A tyrosine on one helix of the target lay at the centre of the binding site, with side chains from two binder helices gathered around it. The target was a response regulatory domain-containing protein from an Acidobacteriota bacterium, and its partner was a 75-residue minibinder. All structures and binding outcomes described here were predicted by computation, not measured.

Target sequence: MNLARSAPTLLASAPGAIKASASEIDIRSIPVTRILIVDDNPAVRRYLRAILEQQESWKVCGEARTGAEALHQVLEATPDLVVLDYQMPDLNGVDVARQIAEMFPKLPILMVTLHLSTQLSEAAREAGVRGACAKQDIGSVVEAVDLLLHDKTYFPMNSTAPSA

Starting binder: SKEEAVAAMLSLHNQLFDVFDELKARRGPSYKISEEHFQLRADMLMWMDDPNDPERGAELSRKAKEAIAALKAQL

Modelled complex:
């Protein structure tokens, strides 16, 4: 439990509040998904917050402008998913994703970028990113988050045929 | 100049969200941006990132001004 303190579900803040097993603490309602946004452009962060929080069970629990801020926010805000830009000044989103995945291998990372290529998607996957989509594909952003939260992947550059 | 055009587009983008935030404050948390309006905002972001098509910029600016006016009419 101690080493998982950063990972537990939870309301594990205090023994008095929650006994995860008695866990009913909150429950009757839909769990709130906590999302961290990482992007250096405030207009993009405003856009992403609006689209994500339009989903009733999701909230943005933090924002970061750099990879270093993202690492700190993962610790402080304890997100369930990270939305991460590739094209940040002086910062490679793939390298940031690799660092987050090393520290938190179960934390899903969605790369959302204006310019997505097959090569970027493959580099992101190798770094531990679980999905990538273009910012202009709004429906895709919401779908991708949902898939990643259910332990699936989303890499849309497979515009291929139906390999059923 | 491209810098001036990007600044103007950013101003419109901010106005779109400012009006939406006001509508949401008045109508409550169930008030939602339509998918069409999110697409406009995404297109504006894409253009600002690579502002090499002034005709596209002008078209997006026009659409943004119309959307702002339509949203303000709902207040």

That tyrosine, Tyr47, shared its helix with Ala43, Arg46 and Gln54, while nearby target loops supplied Leu114, His115 and Gln136. Each mutant carried one binder substitution and was compared with the reference, the best design so far, beginning with the starting binder.

## Mutant 1: F38L

Phe38, in the binder's second helix, lay against target residues Tyr47, Ala50, Ile51, Gln54 and Ile138. Consider F38L, which tended to leave predicted binding alone and was not kept. Leucine retained only the contact with Ile138, suggesting that the ring's wider reach was dispensable.

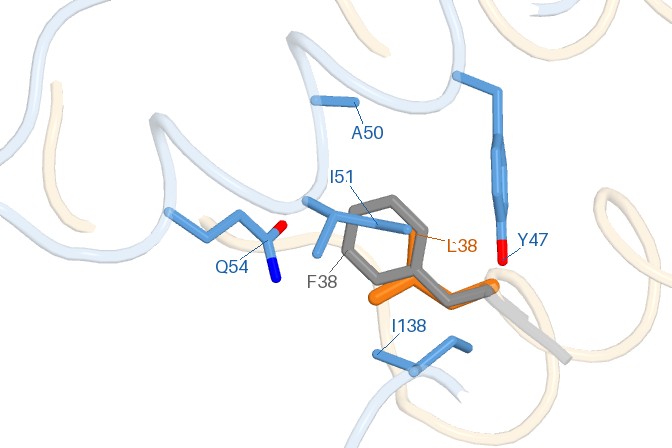
F38L, with the old side chain in gray, the new one in orange, and target residues Tyr47, Ala50, Ile51, Gln54 and Ile138 in blue. These views use one predicted model apiece and draw its polar contacts as dashes; the description keeps to bonds found in a majority of the models.

## Mutant 2: L16M

Leu16, in the binder's first helix, had no lasting contact with the target. The L16M form was predicted to perform far worse than the reference. It could not be placed on the target with confidence, a result the contacts did not explain.

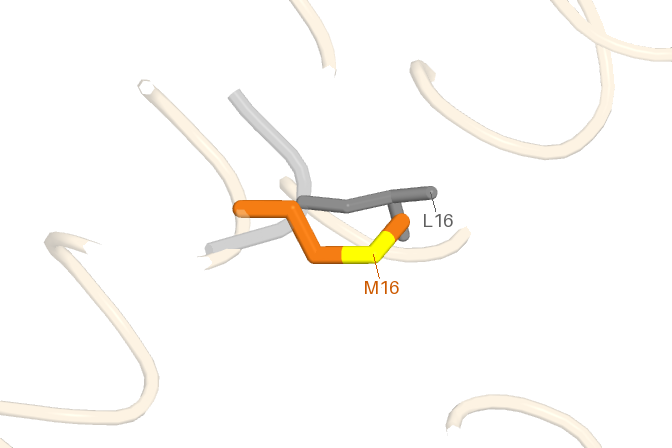
L16M, with no target residue near enough to be drawn.

## Mutant 3: F17Y

F17Y added a hydroxyl to a first-helix ring that rested on the target's Arg46, Tyr47 and Ala50. The substitution was worth a look because it severely impaired predicted binding. No reliable bound arrangement emerged. The site may have had little room for an extra group, particularly one needing a hydrogen-bond partner.

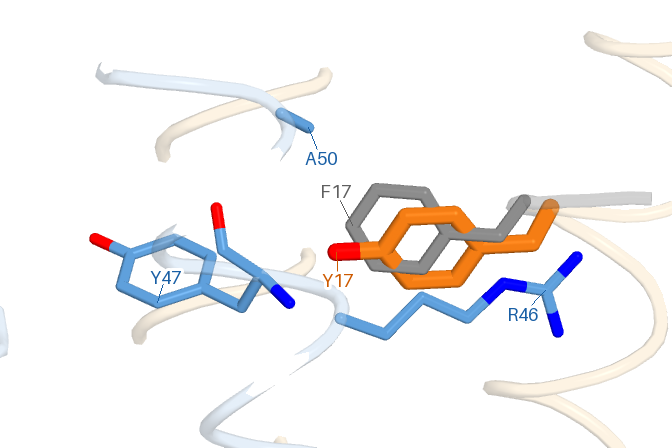
F17Y beside target residues Arg46, Tyr47 and Ala50.

## Mutant 4: K32R

Lys32, in a binder loop, leaned on the target's Gln54 and hydrogen-bonded to its backbone. Consider K32R, which greatly worsened modelled binding. Arginine preserved both interactions as well as the positive charge, so the contacts offered no reason for the loss.

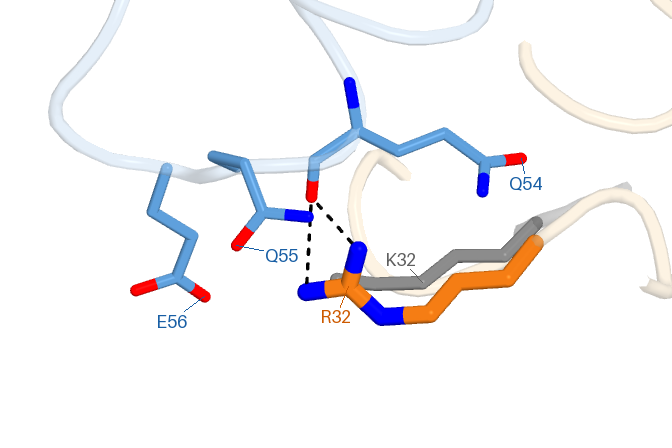
K32R near target residues Gln54, Gln55 and Glu56.

## Mutant 5: K65E

K65E reversed the charge of a third-helix residue that did not consistently touch the target. In the prediction, this form performed on a par with the reference, which stayed in place. Glutamate also found no regular partner on the target, probably explaining why the charge mattered little.

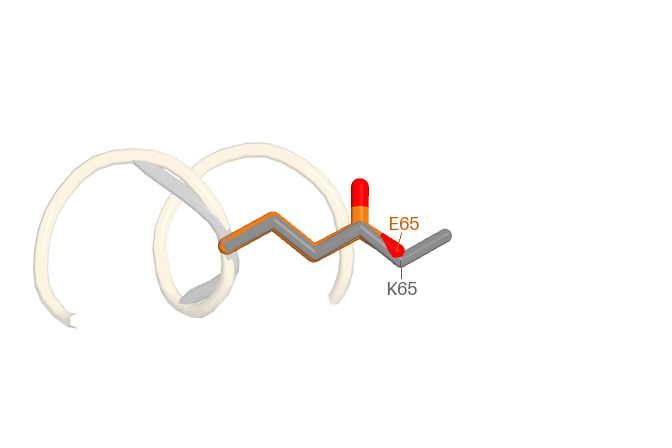
K65E, with the old binder laid onto the new pose and no target residue close enough to show.

## Mutant 6: Q39K

Gln39, in the binder's second helix, hydrogen-bonded to the backbone of the target's Gln136. Q39K deserved attention because it left computed binding about where it was, and it was not retained. Lysine made no persistent contact, implying that the original bond contributed little, as is common when water can take a partner's place.

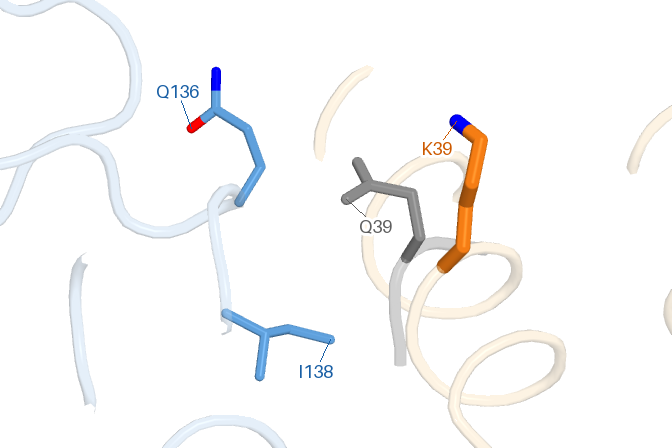
Q39K with target residues Gln136 and Ile138.

## Mutant 7: M46Q

Further along that helix, the binder's Met46 nestled against the target's Leu114 and Gln136. Consider M46Q, which sharply weakened predicted binding. The model no longer settled on a convincing complex. Glutamine is similar to methionine in size, so its polar amide was probably a poor replacement for a hydrophobic group beside Leu114.

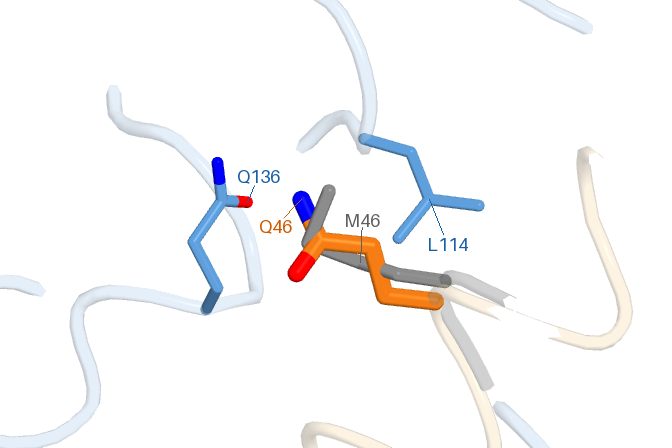
M46Q laid onto the earlier design's pose, with target residues Leu114 and Gln136.

## Mutant 8: D18Y

Asp18, in the binder's first helix, formed a salt bridge with the target's Arg46. The D18Y form fared far worse than the reference in the calculation, and its position on the target became uncertain. Loss of the charge pair was a likely cause, although tyrosine's bulk may have contributed.

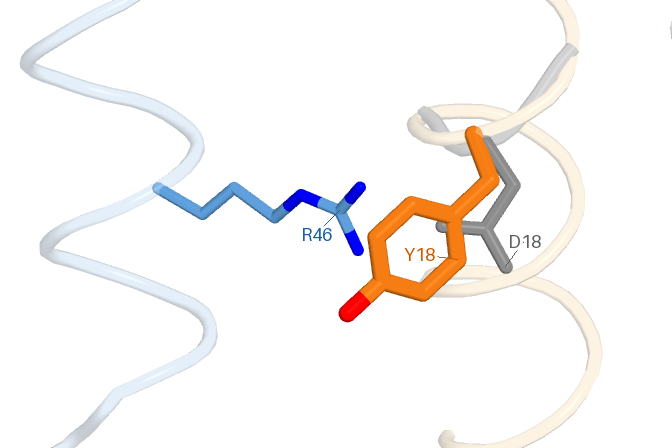
D18Y superimposed on the earlier design's pose, next to target residue Arg46.

## Mutant 9: H13F

His13, also in the binder's first helix, touched the target's Ala43. H13F was worth a look because it improved predicted binding, and this mutant became the reference. Phenylalanine met the same alanine. The gain plausibly came from better-matched chemistry, since a nonpolar ring suits a methyl group better than a polar imidazole does.

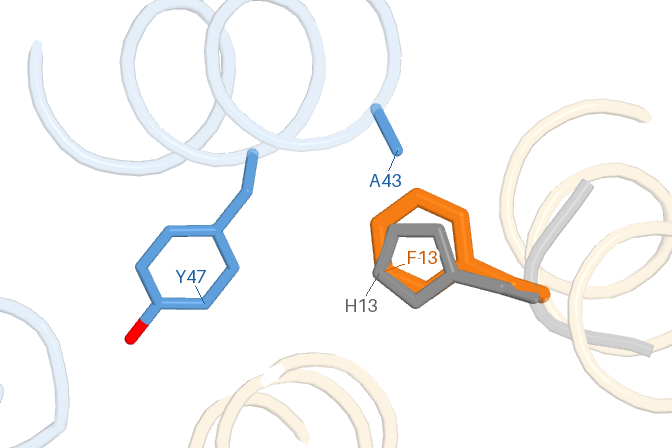
H13F alongside target residues Ala43 and Tyr47.

## Mutant 10: L16M with Phe13

With H13F carried forward, the binder's Leu16 still lacked a regular target contact. Consider L16M again, which this time tended to leave modelled binding unchanged and was not adopted. Methionine did not engage the target either. Phe13 may have made the interface more tolerant, since it alone distinguished this design from mutant 2.

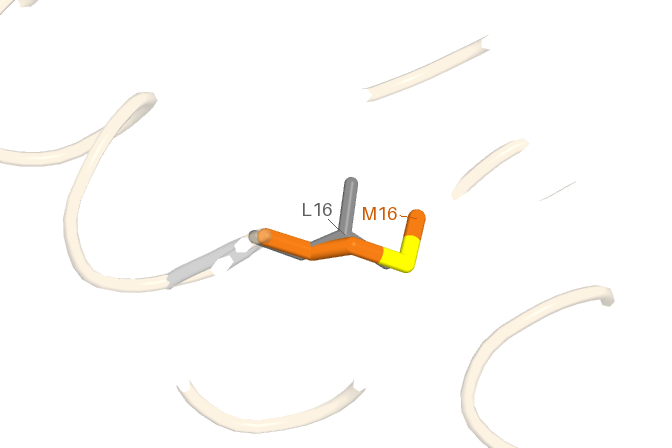
L16M in the Phe13 binder, with no target residue within drawing range.

## Mutant 11: D21W

Asp21, in the binder's first helix, shared the target's Arg46 with Asp18 through a salt bridge of its own. The D21W form was expected to bind far more poorly than the reference. No dependable pose was found. As at position 18, a large aromatic group apparently could not stand in for a carboxylate facing arginine.

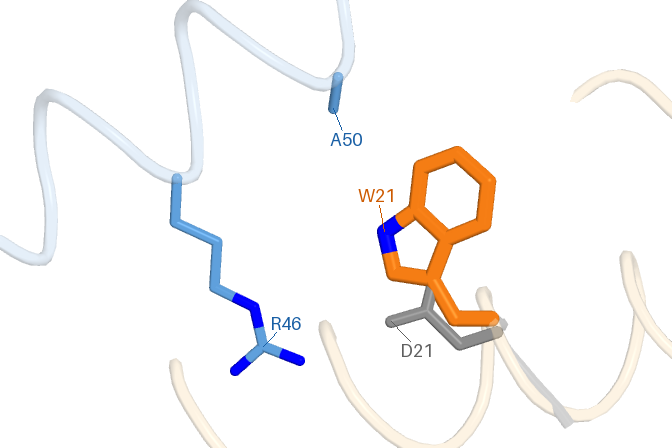
D21W laid onto the earlier design's pose, with target residues Arg46 and Ala50.

## Mutant 12: A42K

Ala42, in the binder's second helix, sat against the target's Tyr47 and Gln136. A42K merited attention because it badly damaged computed binding. The binder was left without a well-defined placement, probably because a long, charged side chain could not fit where a methyl group had been.

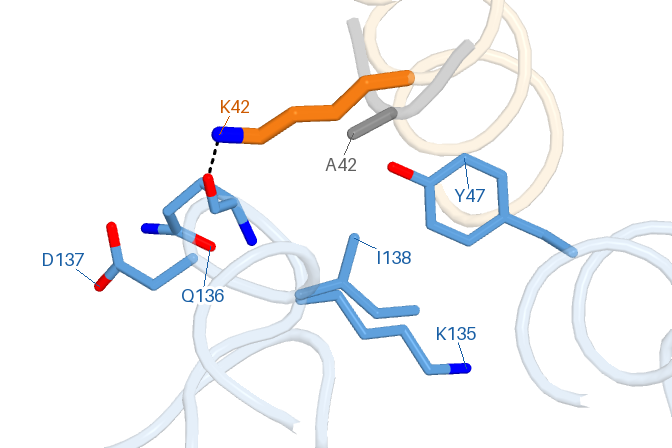
A42K among target residues Tyr47, Lys135, Gln136, Asp137 and Ile138.

## Mutant 13: R41Y

The neighbouring binder residue, Arg41, lay against the target's Tyr47. Consider R41Y, which strengthened predicted binding and joined H13F in a new reference. Tyr41 kept the same partner. Its ring may have offered Tyr47 a more rigid packing surface than the flexible, charged arginine had.

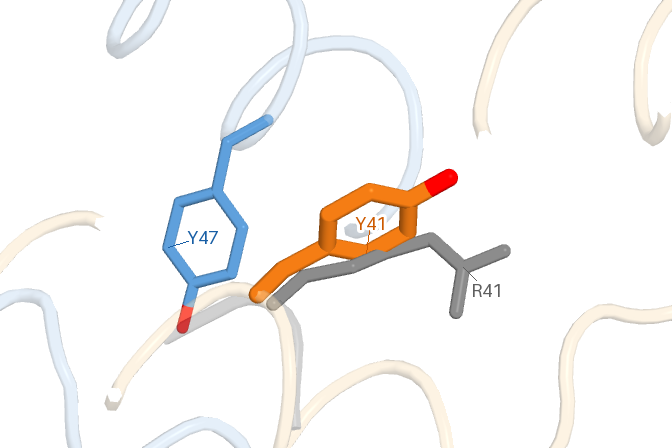
R41Y next to target residue Tyr47.

## Mutant 14: F17W

F17W enlarged the binder's Phe17, the first-helix ring touching the target's Arg46, Tyr47 and Ala50. In the model, this form performed worse than the reference and was set aside. Tryptophan reached the same residues, so no lost partner accounted for the decline. Together with F17Y, the result suggested a site fitted to phenylalanine's size and nonpolar character.

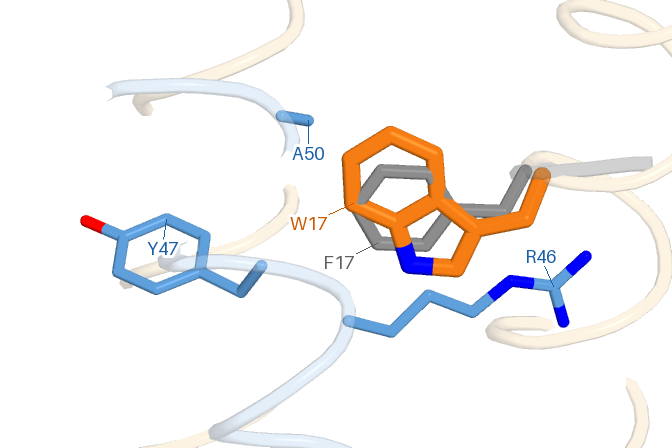
F17W with target residues Arg46, Tyr47 and Ala50.

## Mutant 15: D50S

The binder's Asp50 occupied a loop and had no stable partner on the target. D50S was of interest because it did not appreciably move predicted binding, and the reference stood. Serine was likewise unengaged, so this charge seemed to play little part in recognition.

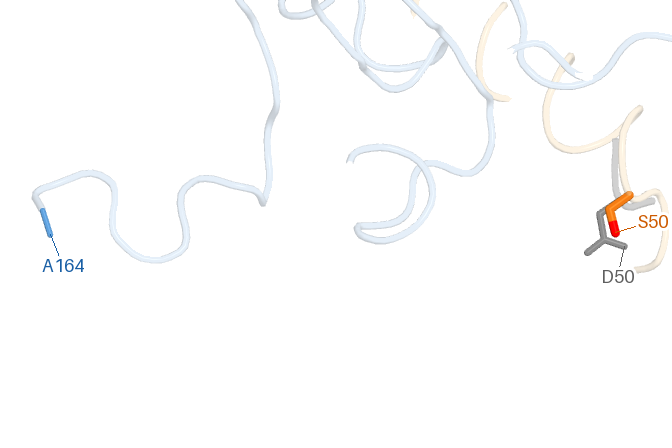
D50S with target residue Ala164.

## Mutant 16: F38W

The binder's Phe38 still spanned the target's Tyr47, Ala50, Ile51, Gln54 and Ile138. Consider F38W, which worsened modelled binding and was not kept. Tryptophan held all those contacts, but binder residues Lys32 and Ala42 lost their packing against Gln54 and Tyr47, respectively. Since the smaller leucine had been tolerated, the larger ring may have wedged neighbouring parts of the interface apart.

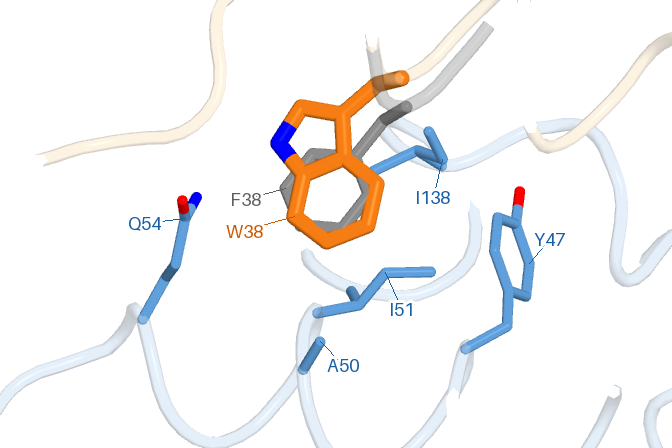
F38W amid target residues Tyr47, Ala50, Ile51, Gln54 and Ile138.

## What the predictions favored

The best design was mutant 13, which carried H13F and R41Y and was predicted to bind far better than the starting binder.

Final binder: SKEEAVAAMLSLFNQLFDVFDELKARRGPSYKISEEHFQLYADMLMWMDDPNDPERGAELSRKAKEAIAALKAQL

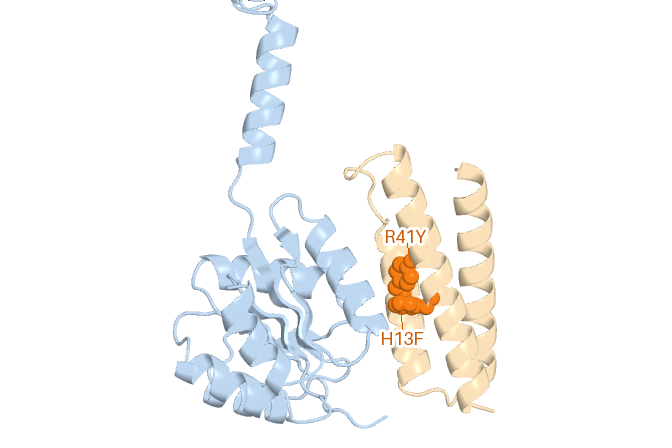
The whole final complex, with the target in pale blue, the binder in pale orange and the side chains that differ from the start as orange spheres.

The final interface was modelled with confidence. At its centre, the predictions favored aromatic and hydrophobic binder side chains: Phe13 on the target's Ala43, and Phe17, Phe38, Tyr41 and Leu45 around its Tyr47, with a small Ala42 among them. Both gains came from changing the chemistry of an existing contact. Beside the target's Leu114, binder position 46 favored nonpolar methionine over glutamine.

Around this centre, the predictions favored the binder's acidic Asp18 and Asp21 opposite the target's Arg46, and lysine over arginine at binder position 32, by the target's Gln54. Hydrogen bonds also joined the binder's Asn14, Ile33 backbone and Asp49 to the target's Arg46, Gln54 and His115, respectively, although these binder positions, like Leu45, were never varied.

The changes to avoid, by these predictions, were larger rings at binder positions 17 and 38, a long charged residue at 42, a polar amide at 46, and aromatic replacements for the salt-bridging aspartates. The substitutions tried at 39, 50 and 65 made little difference, whereas the effect of methionine at 16 depended on the sequence it was placed in.